# Side-chain replacements in a minibinder against an IS605 OrfB family transposase

The target was an IS605 OrfB family transposase from Clostridia.

Target sequence: MQTVTLRVKLLKPNKGKLEKMSRMLESYRQACAWFLEQAEILNTTSRTRLNRETYQRARDLFDLNRGTLQCAMLKVLSAKRSSLSQSAGAKRPAHLSLRKQFR

Starting minibinder: STTITIIFSKEGYLQVTVVSDKSLDEVRVEAMDAYFFVLEQIVKSGMSLEEFMNSPKGLQKVIDYLRSLGYRGRVYRDKKDGNLYMEFEEQ

Co-folded model of the target and the binder:
């Protein structure tokens, strides 16, 4: 049994705070697309390998905290594993479907 | 099974909790996805949290999102703490 809780305080956000949140949301989307590209280049679904090869570069490229970057990486790996399982023996390569999901 | 609980607090907190038999990796992703979806709706609306929790159209977007993922549940205001709860379970 796993439990994950995420909590944030949003009381009275001003325009600047709303824009920061919007930039964070877009940065998360971009990080997911970037991790997918890295996983495709490395041709891996390994959490350990992807993390070792990409994490520090992701920290440099995206203004996201450690937990958020790790979730982006895990989201990409989960989708890639599922796509590969579903497309075994399929005519269409799995990576094209994944790119549409994360564009 | 999986349970998602979303709390909109009068004190200004948004909280998302996912409880599941799934792997930790899967649960973390589900929690983050739900959390970011709700945040995006609030940001797009330009509302405070208190305004959003009193917004039928905004709340319905979150309900529709959860239902699209196969969750069913209920939404209520707790009289003791004044918070809005969304309690949904995977079917």
């Amino acid at each position: 049994m796993q439990t994950v809780t995420l909590r944030v305080k949003l009381l009275k956000p001003n325009k600047g705070k709303l824009e920061k949140m919007s930039r964070m949301l877009e940065s998360y989307r971009q990080a997911c697309a970037w991790f997918l590209e890295q996983a495709e280049i490395l041709n891996t679904t390994s959490r350990t390998r992807l993390n070792r090869e990409t994490y520090q570069r992701a920290r440099d490229l995206f203004d996201l905290n450690r937990g958020t970057l790790q979730c982006a990486m895990l989201k990409v790996l989960s989708a890639k594993r599922s796509s590969l399982s579903q497309s075994a023996g399929a005519k269409r390569p799995a990576h094209l479907s994944l790119r549409k999901q994360f564009r | 099974s999986t349970t998602i609980t979303i709390i909109f607090s009068k004190e200004g907190y948004l909280q998302v909790t996912v409880v599941s038999d799934k792997s930790l990796d899967e649960v973390r992703v589900e929690a983050m996805d739900a959390y970011f979806f709700v945040l995006e709706q609030i940001v797009k609306s330009g509302m405070s949290l208190e305004e959003f929790m009193n917004s039928p159209k905004g709340l319905q977007k979150v309900i529709d999102y959860l239902r699209s993922l196969g969750y069913r549940g209920r939404v209520y205001r707790d009289k003791k703490d004044g918070n809005l709860y969304m309690e949904f379970e995977e079917q």

Nothing was tested at the bench: all structures and effects on binding were a model's predictions.

## 1. Leu39Val

Leu39, in the binder's first helix, rested against Leu10 of the target. With valine there, computed binding went down, and the starting design remained the template, the design on which the next candidate was built. Val39 no longer reached Leu10 and only grazed the target's Met21 and Leu25. The shorter side chain probably left this hydrophobic space underfilled.

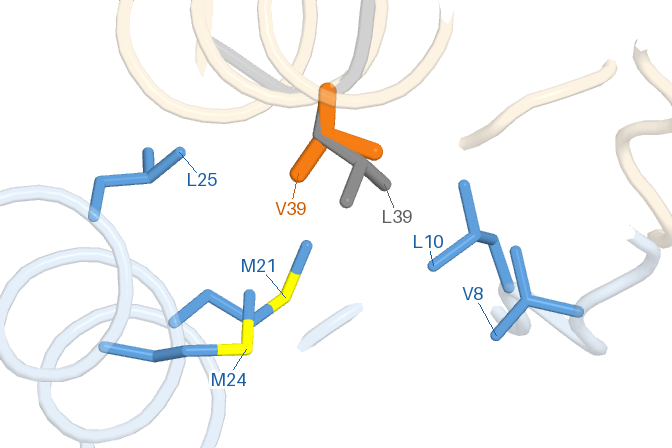
Leu39Val beside target Val8, Leu10, Met21, Met24 and Leu25, with the old side chain in gray, the new one in orange and the target's residues in blue. Throughout, dashed lines are the polar contacts of just the one model drawn; the description keeps to bonds found in a majority of the models.

## 2. Tyr13Val

Tyr13, on the binder's second strand, lay across the target's Arg7 and Lys9. The valine candidate was predicted to bind better and became the template. Val13 kept the contact with Arg7, though not with Lys9 in this model, so added contact did not account for the gain. Valine is branched at its beta carbon and favors an extended backbone, which may have steadied the binder strand where it paired with the target's.

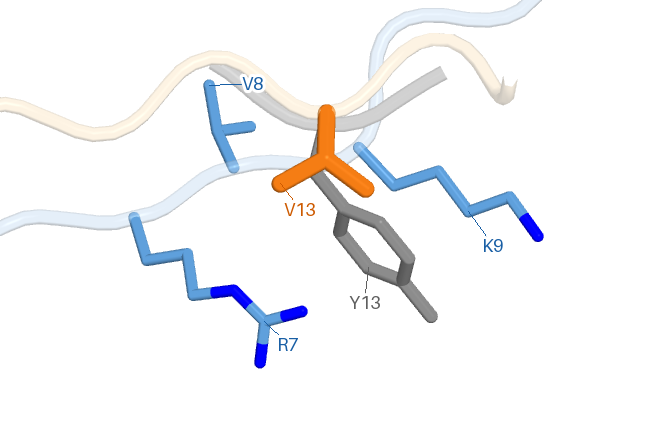
Tyr13Val with target Arg7, Val8 and Lys9.

## 3. Val29Ile

Val29, in the binder's first helix, touched Leu74 and Lys75 on a target helix. Isoleucine left computed binding about the same and was not carried forward. Ile29 met the same target residues, suggesting that there was room for its extra carbon but little to be gained from it.

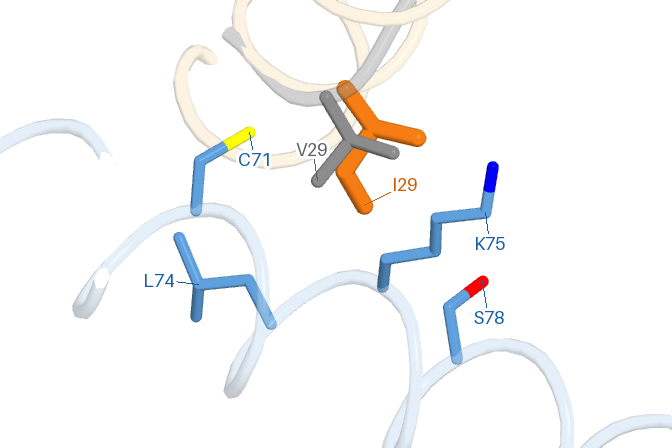
Val29Ile facing target Cys71, Leu74, Lys75 and Ser78.

## 4. Lys22Glu

Lys22 sat in a binder loop and only brushed the target's Gln2. Reversing its charge with glutamate brought a predicted loss, and the template kept lysine. Glu22 had equally little contact with Gln2. Elsewhere, binder Arg28 was no longer close to the similarly charged target Arg47, which would ordinarily be expected to help. The contacts therefore did not explain the result.

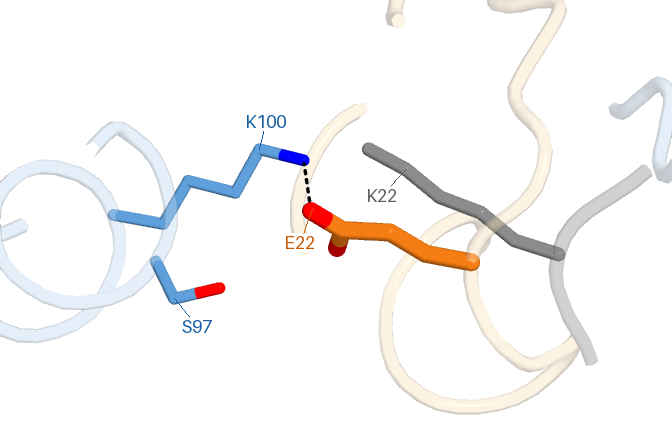
Lys22Glu with target Ser97 and Lys100.

## 5. Val29Tyr

This candidate put tyrosine in place of binder Val29, the helix residue next to target Leu74 and Lys75. Computed binding went down sharply, and valine stayed.

Tyr29 retained those neighbors, reached target Cys71 and Ser78, and formed a hydrogen bond with Ser78. Other contacts shifted too: binder Tyr65 gained a hydrogen bond to target Lys75 and binder Leu39 met target Leu25, while binder Val43 left target Met21 and binder Arg28 drew away from target Arg47. The large ring may have disturbed the seating of the helix, at a cost that the new contacts could not repay.

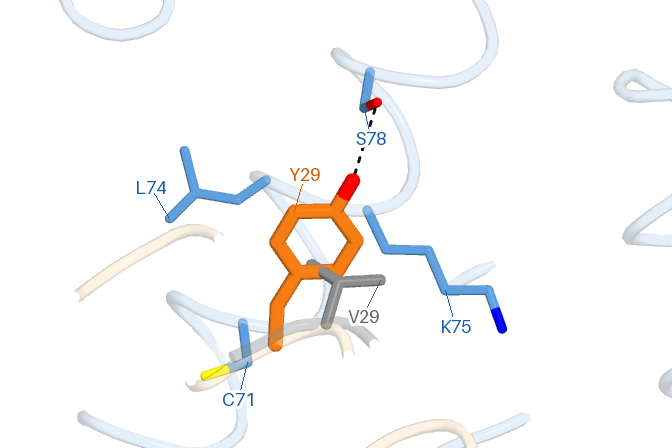
Val29Tyr facing target Cys71, Leu74, Lys75 and Ser78.

## 6. Val18Tyr

Val18, on the binder's second strand, was hydrogen-bonded to target Val4, backbone to backbone. The tyrosine candidate was predicted to bind about as well as the template, which was left unchanged. Tyr18 preserved the pairing and added no contact. Because the bond involved only main-chain atoms, another uncharged residue suited to strands could probably serve equally well.

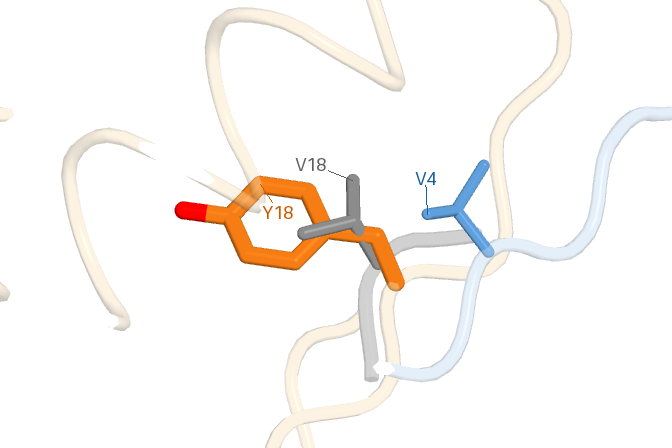
Val18Tyr next to target Val4.

## 7. Val18Arg

The same binder Val18, paired through its backbone with target Val4, was next replaced with arginine. This candidate was predicted to bind worse and was set aside. Arg18 still made the backbone hydrogen bond, so the contacts gave no explanation. A long, charged side chain may have supported this stretch of strand less well than valine or tyrosine did.

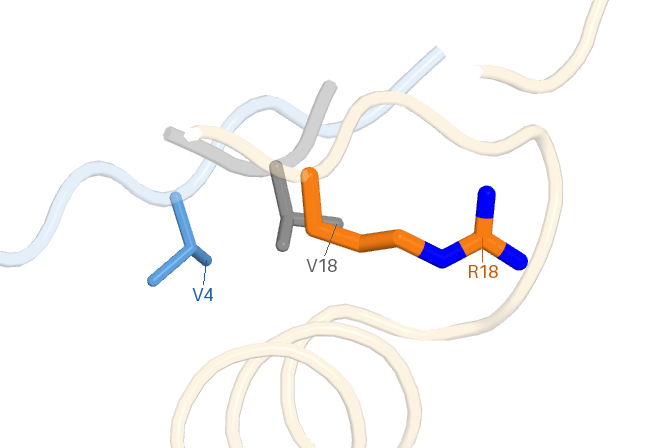
Val18Arg next to target Val4.

## 8. Phe36Asn

Phe36 projected from the binder's first helix into a largely hydrophobic patch formed by target Met24, Leu25, Tyr28 and Thr68. With asparagine, predicted binding was essentially unchanged, and the template kept phenylalanine. Asn36 touched only Leu25. That so much contact could be given up without a clear penalty suggested that the ring had been an imperfect fit for the patch.

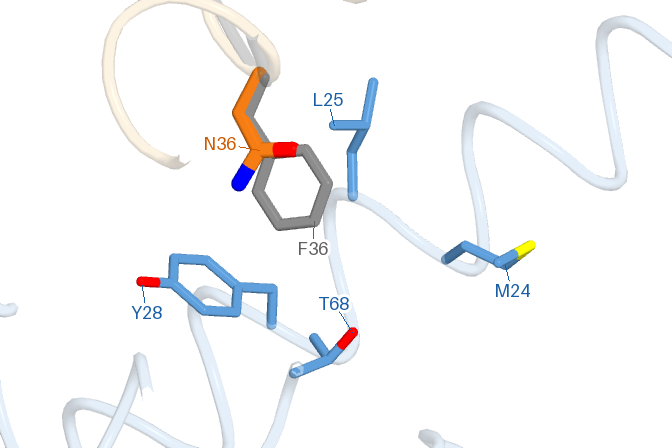
Phe36Asn with target Met24, Leu25, Tyr28 and Thr68.

## 9. Lys22Leu

Leucine replaced Lys22, the binder loop residue in glancing contact with target Gln2. Computed binding went down, so the template stood. Leu22 likewise hardly met Gln2, and the interface offered no clear cause. Since an acidic and a hydrophobic replacement both gave predicted losses, lysine may have mattered for the loop's shape or for interactions within the binder.

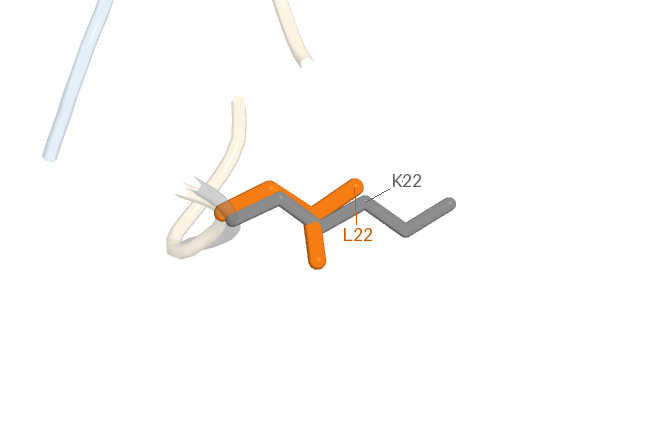
Lys22Leu, with no target residue near enough to be drawn.

## 10. Leu39Tyr

Binder Leu39, which leaned on target Leu10 from the first helix, was changed to tyrosine. The result was a large predicted loss, and the replacement was dropped. Tyr39 kept Leu10 and also pressed against target Met21, Met24 and Leu25. Together with the valine candidate, this pointed to a space of fairly strict size, with valine probably too short and the rigid, polar-tipped tyrosine too bulky.

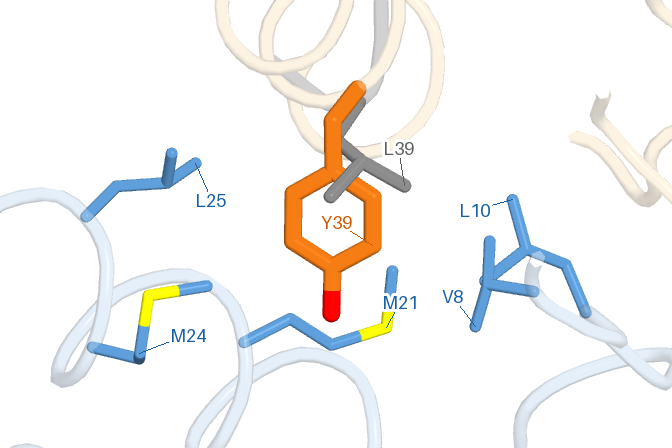
Leu39Tyr among target Val8, Leu10, Met21, Met24 and Leu25.

## 11. Leu14Glu

Leu14, on the binder's second strand, nestled against target Val8 and shared a backbone hydrogen bond with it. The glutamate candidate was predicted to bind far worse and was not kept.

Glu14 lost both the bond and the packing, and only skimmed target Val8 and Lys9. The disruption spread along the interface, as binder Leu24 and Val27 parted from target Gln2 and binder Ala31 from target Val4. Burying a carboxylate among hydrophobic groups is costly, and this probably loosened the strand pairing and shifted the binder.

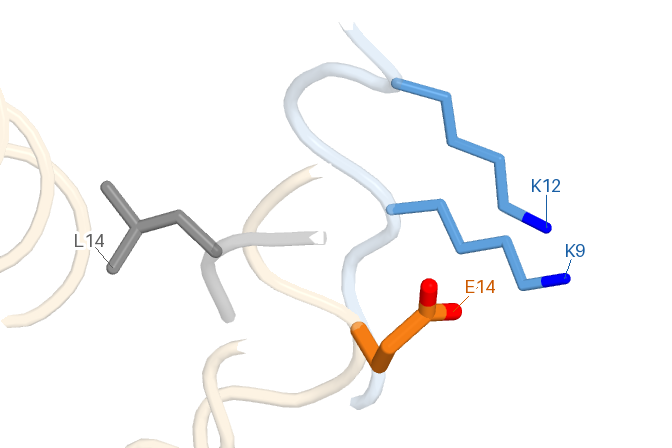
Leu14Glu with target Lys9 and Lys12, the old binder overlaid on the new pose.

## 12. Ser20Thr

Ser20, toward the end of the binder's second strand, made a main-chain hydrogen bond with the backbone of target Gln2. Threonine produced a predicted loss, and serine was retained. Thr20 made the same bond, leaving the result unexplained by the contacts. Its added methyl group may have been awkward where the strand gave way to a loop.

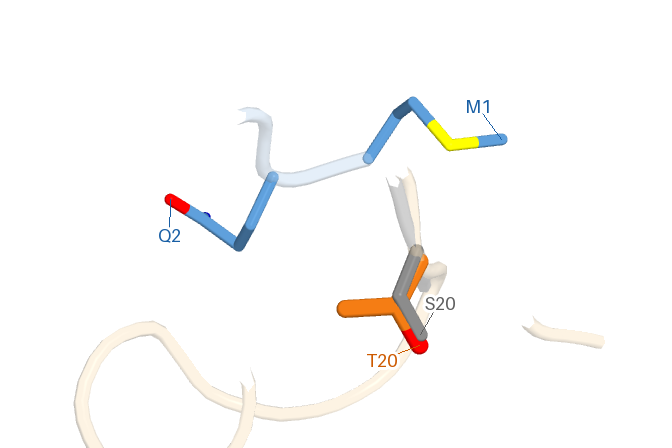
Ser20Thr beside target Met1 and Gln2.

## 13. Ala31Glu

Ala31, in the binder's first helix, faced Val4 and Leu6 of the target strand. With glutamate in its place, computed binding went down steeply, and the template kept alanine.

Glu31 still touched both residues and formed hydrogen bonds to the backbone of target Thr5 and Leu6. Binder Leu39 gained contact with target Leu25, but binder Leu14 and Leu24 lost their packing against target Val8 and Gln2, respectively, and binder Arg28 moved off target Arg47. A larger, charged group in this tight hydrophobic spot likely cost more than its hydrogen bonds returned.

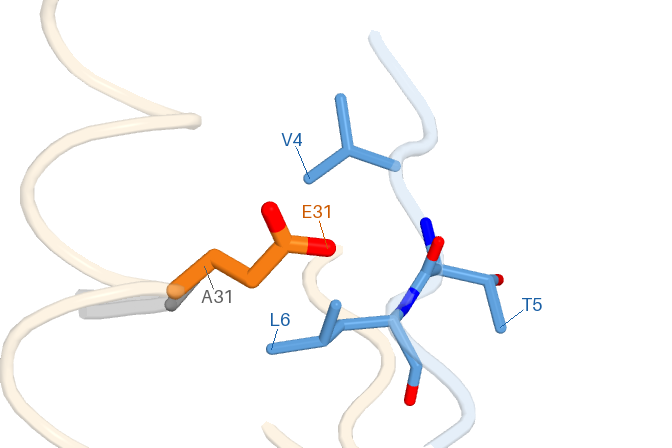
Ala31Glu with target Val4, Thr5 and Leu6.

## 14. Glu11Leu

Glu11, in a binder loop, made only marginal contact with the target's Lys9 and Leu11. Leucine brought neither a predicted gain nor a predicted loss, and the template stayed as it was. The new side chain remained at the fringe of the same residues, probably too far from the target for its charge or hydrophobicity to matter much.

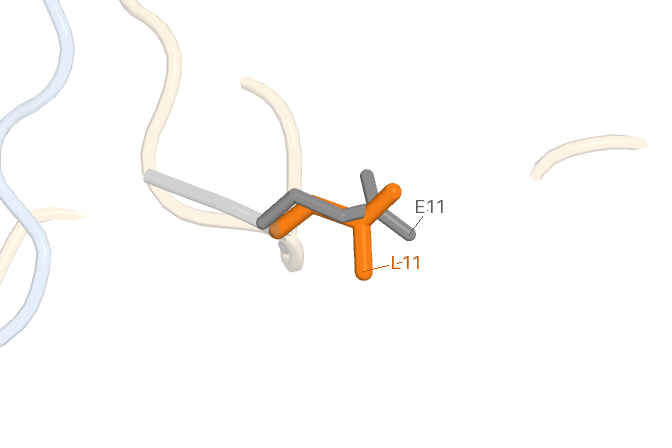
Glu11Leu, with no target residue within drawing distance.

## 15. Phe36Leu

Binder Phe36, whose ring lay against target Met24, Leu25, Tyr28 and Thr68, was this time replaced with leucine. Computed binding went up, and the candidate, now carrying Tyr13Val+Phe36Leu, became the template.

Leu36 held on to Met24, Leu25 and Tyr28 but did not reach Thr68. One reading fitted all the residues seen here: phenylalanine covered the patch but was somewhat crowded, asparagine relieved the crowding but gave up most of the hydrophobic contact, and leucine kept most of that contact with an easier fit.

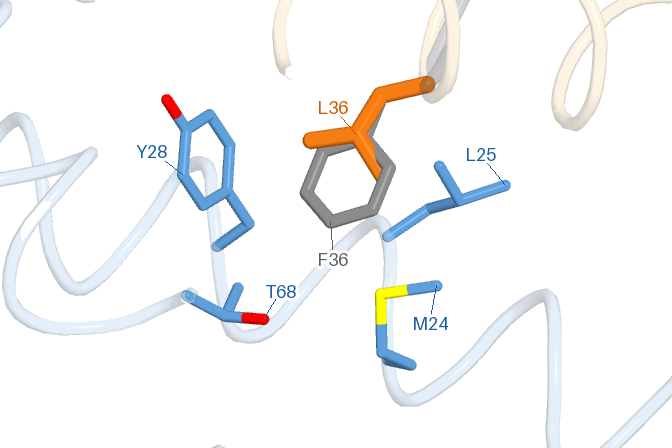
Phe36Leu with target Met24, Leu25, Tyr28 and Thr68.

## 16. Gly12Asn

Gly12, at the start of the binder's second strand, formed a backbone hydrogen bond with target Leu10. Predicted binding held about level with asparagine, and the replacement was not adopted. Asn12 made the same bond and nothing further, so the pairing apparently did not depend on glycine's small size or flexibility.

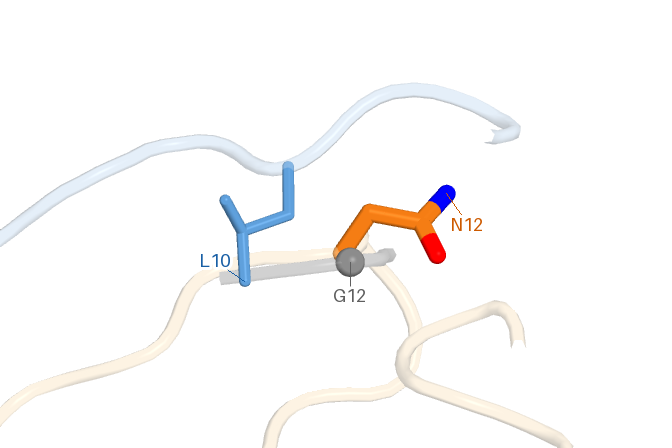
Gly12Asn beside target Leu10.

## 17. Met32Phe

Met32, in the binder's first helix, lay between Leu6 of the target strand and Tyr28, Thr68 and Cys71 of the target helices. Phenylalanine led to a large predicted loss, and methionine stayed. Phe32 had the same neighbors, and binder Leu14 even gained contact with target Leu10, so the contacts alone did not explain the drop. Flexible methionine could probably follow the shape of this pocket in a way that a broad, rigid ring could not.

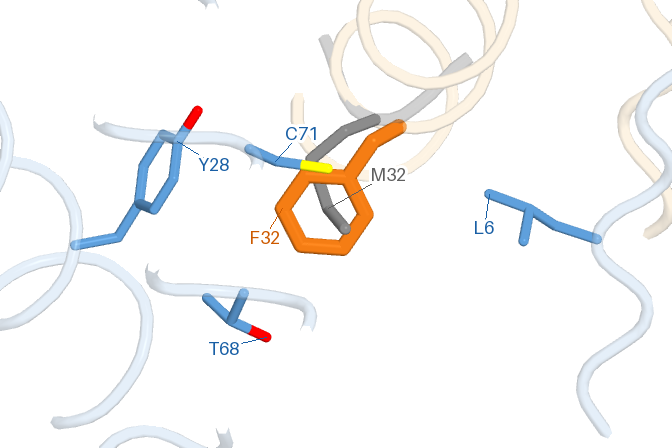
Met32Phe among target Leu6, Tyr28, Thr68 and Cys71.

## The final design

The best design was candidate 15, Tyr13Val+Phe36Leu. It was predicted to bind far better than the starting minibinder, and its interface was modelled with confidence. In that model, binder Val13 touched both Arg7 and Lys9 of the target, and binder Glu40 lay against target Leu25 and formed a salt bridge with target Arg29.

Final sequence: STTITIIFSKEGVLQVTVVSDKSLDEVRVEAMDAYLFVLEQIVKSGMSLEEFMNSPKGLQKVIDYLRSLGYRGRVYRDKKDGNLYMEFEEQ

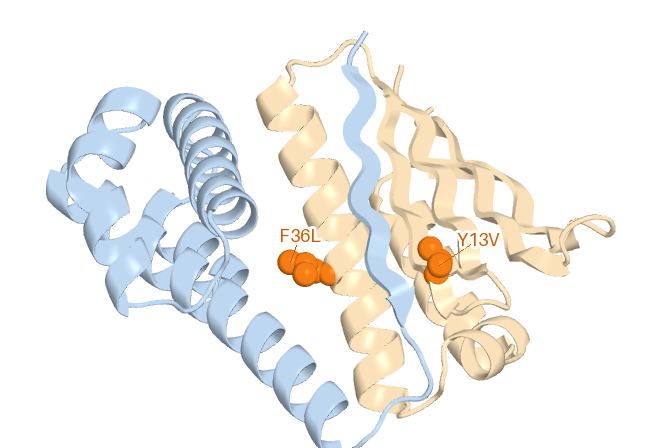
The whole final complex, with the target in pale blue, the binder in pale orange and the side chains of Tyr13Val+Phe36Leu as orange spheres.

## What this target wanted from a binder

The predictions favored a binder that presented a strand and a helix together. Binder positions 12, 14, 16, 18 and 20 paired through their backbones with target Leu10, Val8, Leu6, Val4 and Gln2, respectively. Along this strand, the models preferred valine to tyrosine at 13, hydrophobic leucine at 14 and serine to threonine at 20, and accepted either valine or tyrosine at 18.

On the binder helix, the predictions favored nonaromatic hydrophobic side chains of closely matched size: valine or isoleucine at 29, alanine at 31, methionine at 32, and leucine at 36 and 39. Salt bridges from binder Asp25, Asp33 and Glu40 to target Arg47, Lys75 and Arg29 accompanied this packing, although no candidate tested their value.

The replacements to avoid, judging by the largest predicted losses, were aromatic rings at binder positions 29, 32 and 39 and glutamate at 14 or 31. Computed binding also went down with arginine at 18, valine at 39 and either replacement of Lys22, whereas positions 11 and 12 tolerated the changes tried. Overall, the predictions appeared to reward side chains that fitted the available space over those that simply reached more of the target.